Interviewer: The target is acireductone dioxygenase: MSHLTVYRDDDPDDIVLRTDDAAVIADALRGIGARFERWDSPVVPPLDATPDAVLNTYRPYLDELMGETGAGSADVVRINAATPNLTALRDKFLSEHTHSEDEVRFFVHGSGNFVLHVDGRVYDVCCTAGDLISVPRGTPHWFDAGLSPDVVALRVFTDTTGWIADYTGDDIARRFPVS

The starting design is a 94-residue minibinder: MKKSKIDFDDFKDFYEAVFFLAVAFYDGGVTKEDMEDFVEKYKDELEKISDEELIKEVKEKQGDEYKELEEAHGKAALKALKELIKELKKILKR

In silico complex, binder last:
Amino acid sequence: MSHLTVYRDDDPDDIVLRTDDAAVIADALRGIGARFERWDSPVVPPLDATPDAVLNTYRPYLDELMGETGAGSADVVRINAATPNLTALRDKFLSEHTHSEDEVRFFVHGSGNFVLHVDGRVYDVCCTAGDLISVPRGTPHWFDAGLSPDVVALRVFTDTTGWIADYTGDDIARRFPVS
Amino acid sequence: MKKSKIDFDDFKDFYEAVFFLAVAFYDGGVTKEDMEDFVEKYKDELEKISDEELIKEVKEKQGDEYKELEEAHGKAALKALKELIKELKKILKR
């Protein structure tokens, strides 16, 4: 089940908030400019569905989401044991960074933690299937796919230059729990 | 201190390095510094090959790994490779 843990950024043992209540998660993230939604009983495509089949399953939702965000494109992101050089890739995600576009993800399968560093606090959002998260552009964050990643998510975006990561140079992610 | 930095000496050749960088780029794990470091190491190789030839060679040399990427991501796999090469060639021309 999706959940939020909020820490002070100077003390990973100082938990300010922990909740699995979707409304509380959404309100907390709205307070820092991020978006969170939890769908009840989401449609789940077969695990062996092609990327096009996955996109078609969610087409009406994707069209609405792209209209709301201004994004012109959607695709499927998969991170699992078959991902080339998975260990190196995971290490790159676990470093605090920003992107030039909003990072918008709808989880289809598995889980992953979006960890946002805002105003002296660390917001660790565990997303699961049926969750939408949007991380505002320029927001320092990292992503923890776990030690045995198995994530499928829909991504909406405008331009692939928004895929380029800009590291903050802060090693803060190493001071907080990893899955 | 930058554990996220790619060590291109870990790859057997230029084509494997391009492939890994494209995978990382698709997944949002590539920095401008990563691309600049790549171009610095492989400037001669990049100057000598057209985009179309580079794409063809990566597909052939990575074989089953490229096919698995394409099966997982569809048309986006080729798009990521093409856009990465375009960005690398921009840096090369600076």

Where do they meet?

Designer: All the structures and effects here are model predictions, untested by experiment. The binder's first helix lies across target strand residues D75 and V77 and helical residues L89, F93 and W163. The loop after it hydrogen-bonds through its backbone to target K92 and A165, and binder D34 forms a salt bridge with K92. The binder's N-terminal loop and its fourth and fifth helices add further contacts.

Interviewer: What does K3A/F20Y/E83D do?

Designer: Predicted affinity falls. Originally, binder K3 lies against target R174 despite their like charges, F20 against N85 and A88, and E83 against T160. The mutant cannot be placed reliably on the target, so contacts cannot explain the loss. The start remains the working design.

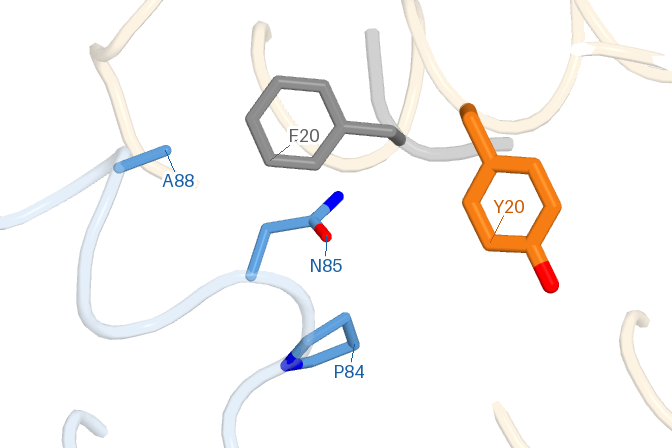
F20Y beside target P84, N85 and A88, with the old side chain gray, the new one orange and target residues blue. Here and below, any dashes link polar atoms that lie close in one sampled model; the text follows the consensus of the predictions, so the two can differ.

Interviewer: And G29L, in the loop after helix 1?

Designer: The calculation strongly favors it. Glycine offers only a backbone hydrogen bond to target K92. Leucine keeps that bond and rests against K92 and F93, probably burying nonpolar surface on the lysine's stem and the aromatic ring. Neighboring binder G28 also gains a backbone hydrogen bond to target H99. G29L enters the working design.

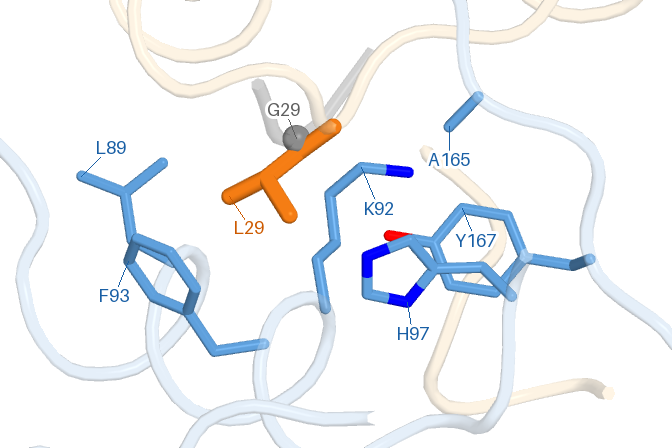
G29L among target L89, K92, F93 and Y167.

Interviewer: What about A24L, in helix 1?

Designer: It is far inferior by the score, so alanine stays. Alanine only grazes target L89, whereas leucine presses on L89 and K92. Meanwhile binder F20 loses L89 and binder I6 loses K92, suggesting that the extra bulk displaces its neighbors.

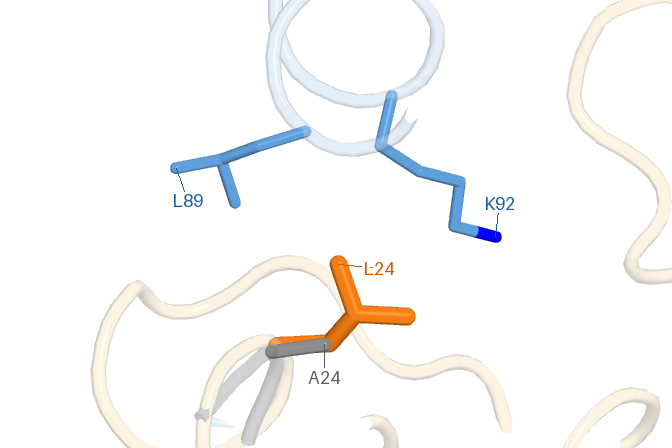
A24L next to target L89 and K92.

Interviewer: How does Y26A/V30I/H73Y fare?

Designer: This mutant is disfavored by the calculation and dropped. In helix 1, binder Y26 loses its side-chain contacts with target D75, V76, V77, R155 and W163. In helix 4, tyrosine lacks H73's hydrogen bond to the target V76 backbone and its contact with R78. Loop position 30 keeps its backbone bond to target A165. Either set of losses could be responsible.

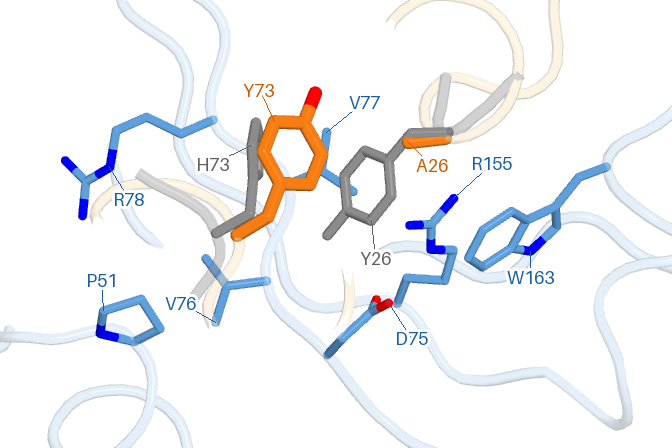
Y26A and H73Y around target D75, V76, V77, R78, R155 and W163.

Interviewer: And I6Q, in the N-terminal loop?

Designer: Predicted affinity drops, and isoleucine stays. It lies against target K92, while glutamine merely brushes N85. Binder S4 also loses its backbone bond to K92, and binder K3 its contacts with target D91 and R174, so the loop may sit differently.

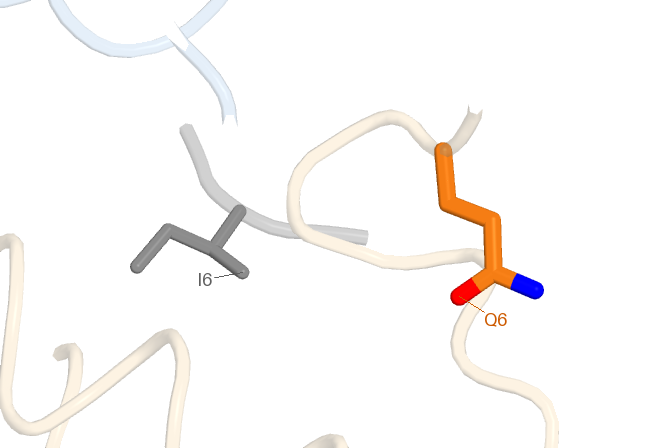
I6Q, with the old binder overlaid on the new pose.

Interviewer: What happens with D27F, at the end of helix 1?

Designer: Predicted affinity rises. Aspartate touches only target F93, but phenylalanine also reaches V77, R78, I79, T83 and L89. This largely hydrophobic pocket plausibly suits a ring better than a charge, which is costly to bury. The working design takes D27F, although binder Y26 loses its hydrogen bond to target D75.

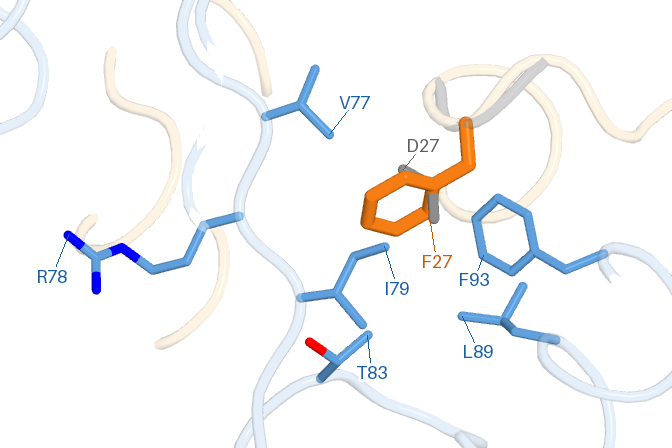
D27F among target V77, R78, I79, T83, L89 and F93.

Interviewer: And S4N, back in the N-terminal loop?

Designer: It is about level by the score, so the working design is unchanged. Asparagine preserves the backbone bond to target K92 and the contact with Y167, and adds a contact with S95 to no evident benefit.

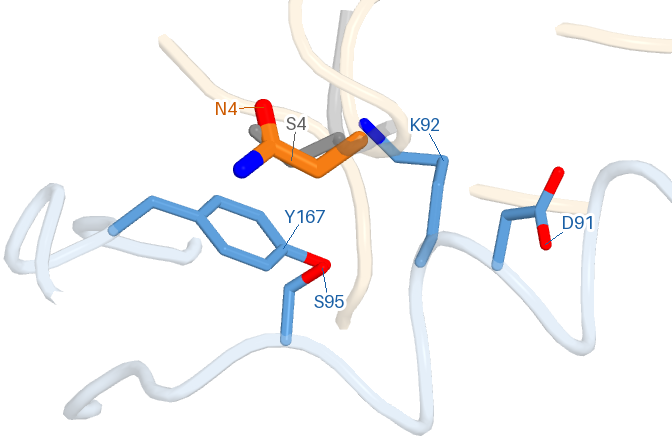
S4N near target D91, K92, S95 and Y167.

Interviewer: What does I6E do?

Designer: Predicted affinity hardly moves, and I6 is retained. Glutamate gives up target K92 without finding a lasting partner, and binder S4 loses K92 and Y167. New contacts from binder F20 and V23 to target P84, and from binder L29 to target L89, may compensate. The contacts do not clearly explain why glutamine fares worse, though the working design has also changed since then.

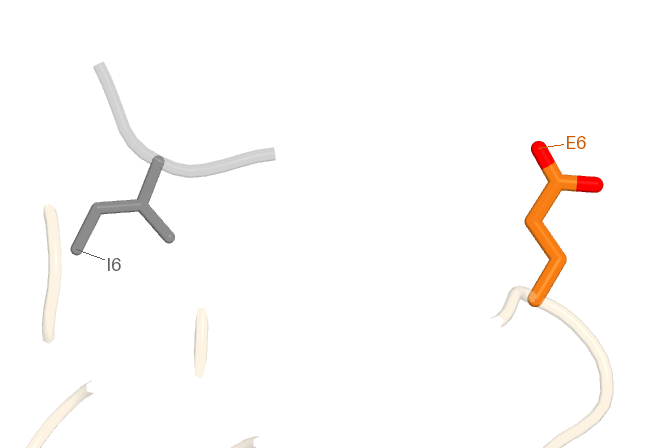
I6E, with the old binder superimposed on the new pose.

Interviewer: How about F27W?

Designer: The calculation disfavors it. Tryptophan keeps target V77, R78, I79 and F93 but loses T83 and L89. The larger ring apparently fits the pocket less well, so phenylalanine stays.

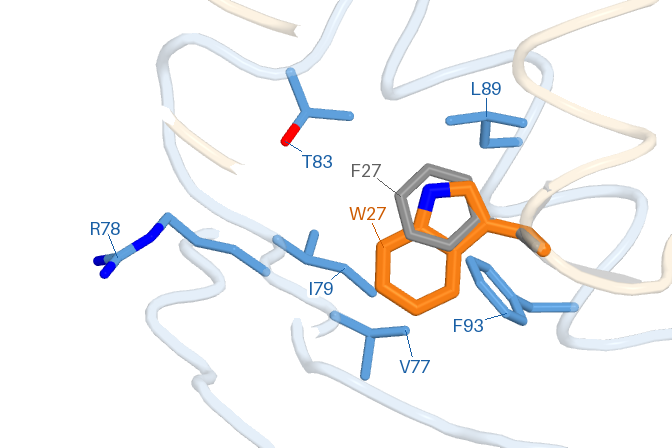
F27W among target V77, R78, I79, T83, L89 and F93.

Interviewer: And S4N/Y26L/T31S?

Designer: It is superior by the score, and all three mutations join the working design. Binder N4 adds side-chain contact with target K92 and S95. Binder L26 keeps target W163 and the backbone bond to R155, while giving up tyrosine's bond to V76 and its packing against V77 and R155. In the loop, S31 touches target Y167 as threonine does. Binder V23 and K79 gain target P84 and T160, respectively. S4N alone is neutral, which hints at the other mutations or the combination, but no single one can be credited.

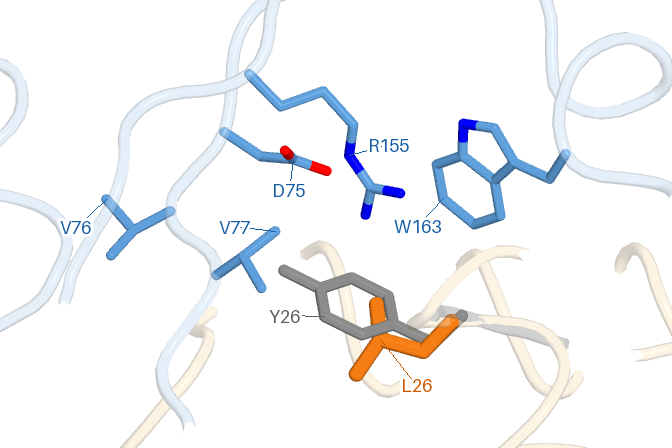
Y26L beside target D75, V76, V77, R155 and W163.

Interviewer: What about E71Q, in helix 4?

Designer: The calculation is essentially indifferent, and E71 stays. Either side chain only skims target P51, so the charge probably matters little there.

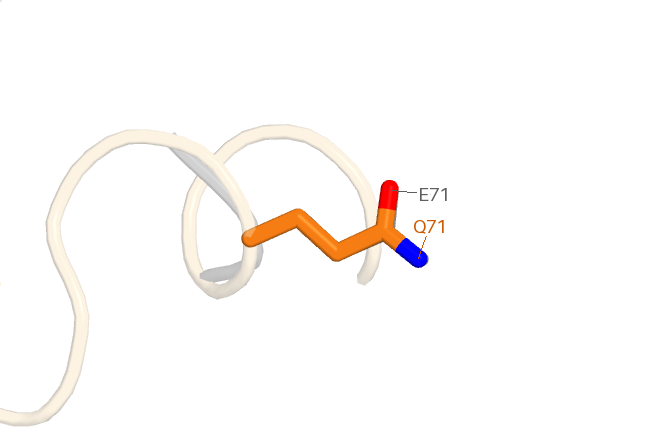
E71Q on the binder.

Interviewer: How does I6V/A72M/A76L compare?

Designer: It roughly ties by the score and is not kept. Methionine in helix 4 adds target A82 and a backbone bond to R78, and leucine in helix 5 reaches W163 as well as D75. But valine nearly lets go of target K92, and binder L26 and F27 lose W163 and V77, respectively. Gains and losses may cancel.

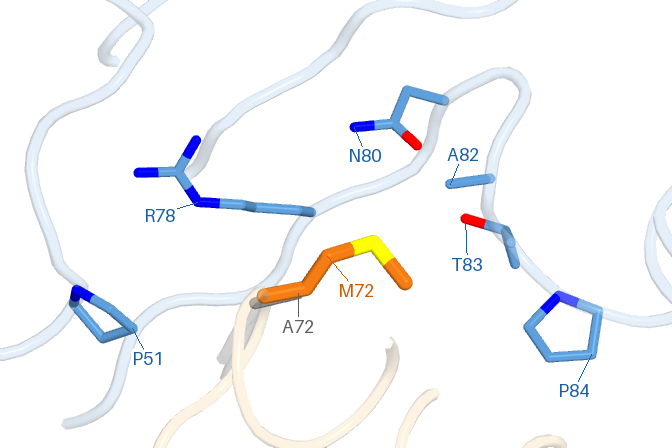
A72M near target P51, R78, N80 and A82.

Interviewer: And N4D/F27R/E83L?

Designer: Predicted affinity falls, so the working design stands. Arginine hydrogen-bonds to the target R78 backbone and keeps L89 and F93, but loses V77, I79 and T83. Binder D4 stops packing against target K92 and S95, while L83 in helix 5 still touches T160. A charge in the hydrophobic pocket is a plausible cause, though it is not isolated here.

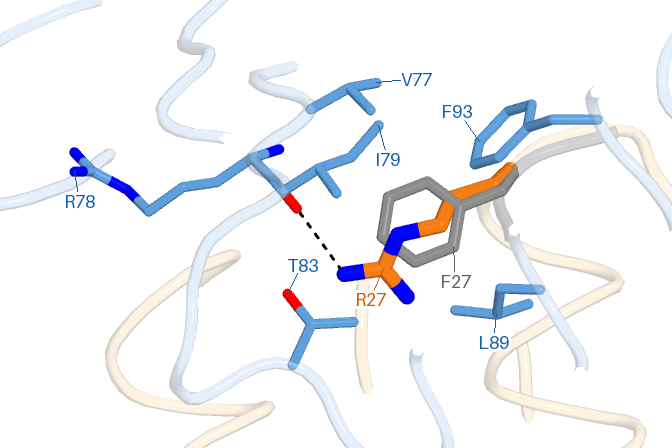
F27R among target V77, R78, I79, T83, L89 and F93.

Interviewer: What comes of N4L/A72W/H73D?

Designer: This mutant is inferior by the score and set aside. Binder L4 loses the backbone bond to target K92 and the contact with Y167. Binder D73 keeps a bond to the target R78 backbone, but loses the one to V76 and histidine's packing against V77 and R78. Tryptophan newly reaches target A49 and V152, but its own effect cannot be separated out.

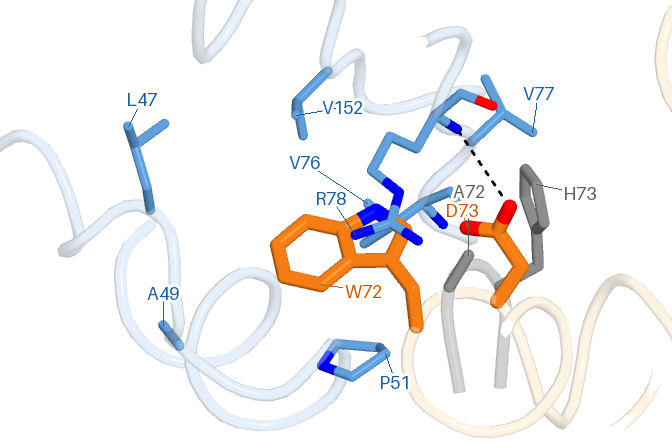
A72W and H73D near target A49, V76, V77, R78 and V152.

Interviewer: And K3H, in the N-terminal loop?

Designer: Predicted affinity is about unchanged, so lysine stays. Both residues lie against target R174, and binder N4 loses target S95. Reducing the positive charge beside that arginine brings no apparent advantage.

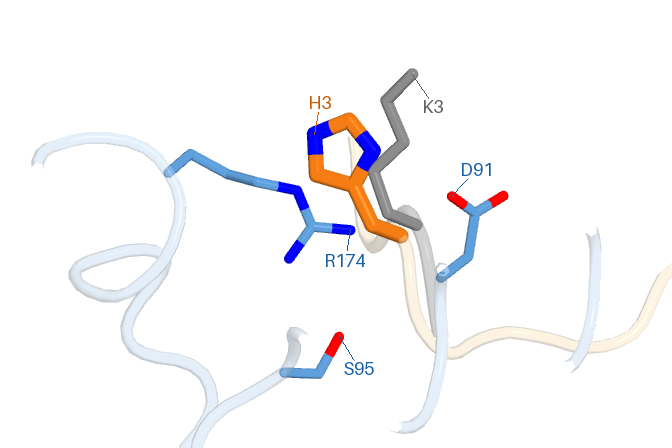
K3H near target D91, S95 and R174.

Interviewer: Which design comes out best overall?

Designer: The one carrying S4N/Y26L/D27F/G29L/T31S, which is far superior to the start by the score and has a confidently predicted interface: MKKNKIDFDDFKDFYEAVFFLAVAFLFGLVSKEDMEDFVEKYKDELEKISDEELIKEVKEKQGDEYKELEEAHGKAALKALKELIKELKKILKR

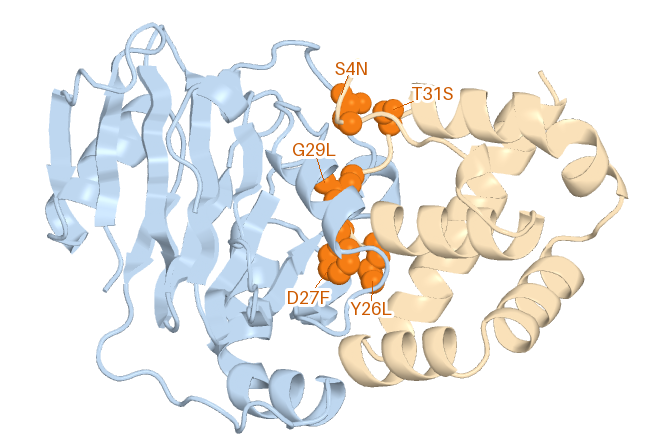
The final complex, with the target pale blue, the binder pale orange and side chains that differ from the start as orange spheres.

Interviewer: So what does this target want from a binder?

Designer: The predictions most clearly favor hydrophobic side chains of the right size around target F93: leucine at binder position 29, against K92, and phenylalanine at 27, in the pocket lined by V77, I79 and L89. Position 26 accepts leucine against target W163. The favored design also keeps binder H73 bonded to the target strand, D34 paired with target K92, and backbone hydrogen bonds from positions 4, 26 and 28 to 30. Binder positions 3 and 71 tolerate the single changes tried.

The predictions argue against leucine at 24, tryptophan at 27 and glutamine at 6, and prefer phenylalanine to a charge at 27. Less certainly, because those mutations come in combinations, they discourage trimming 26 to alanine or replacing H73.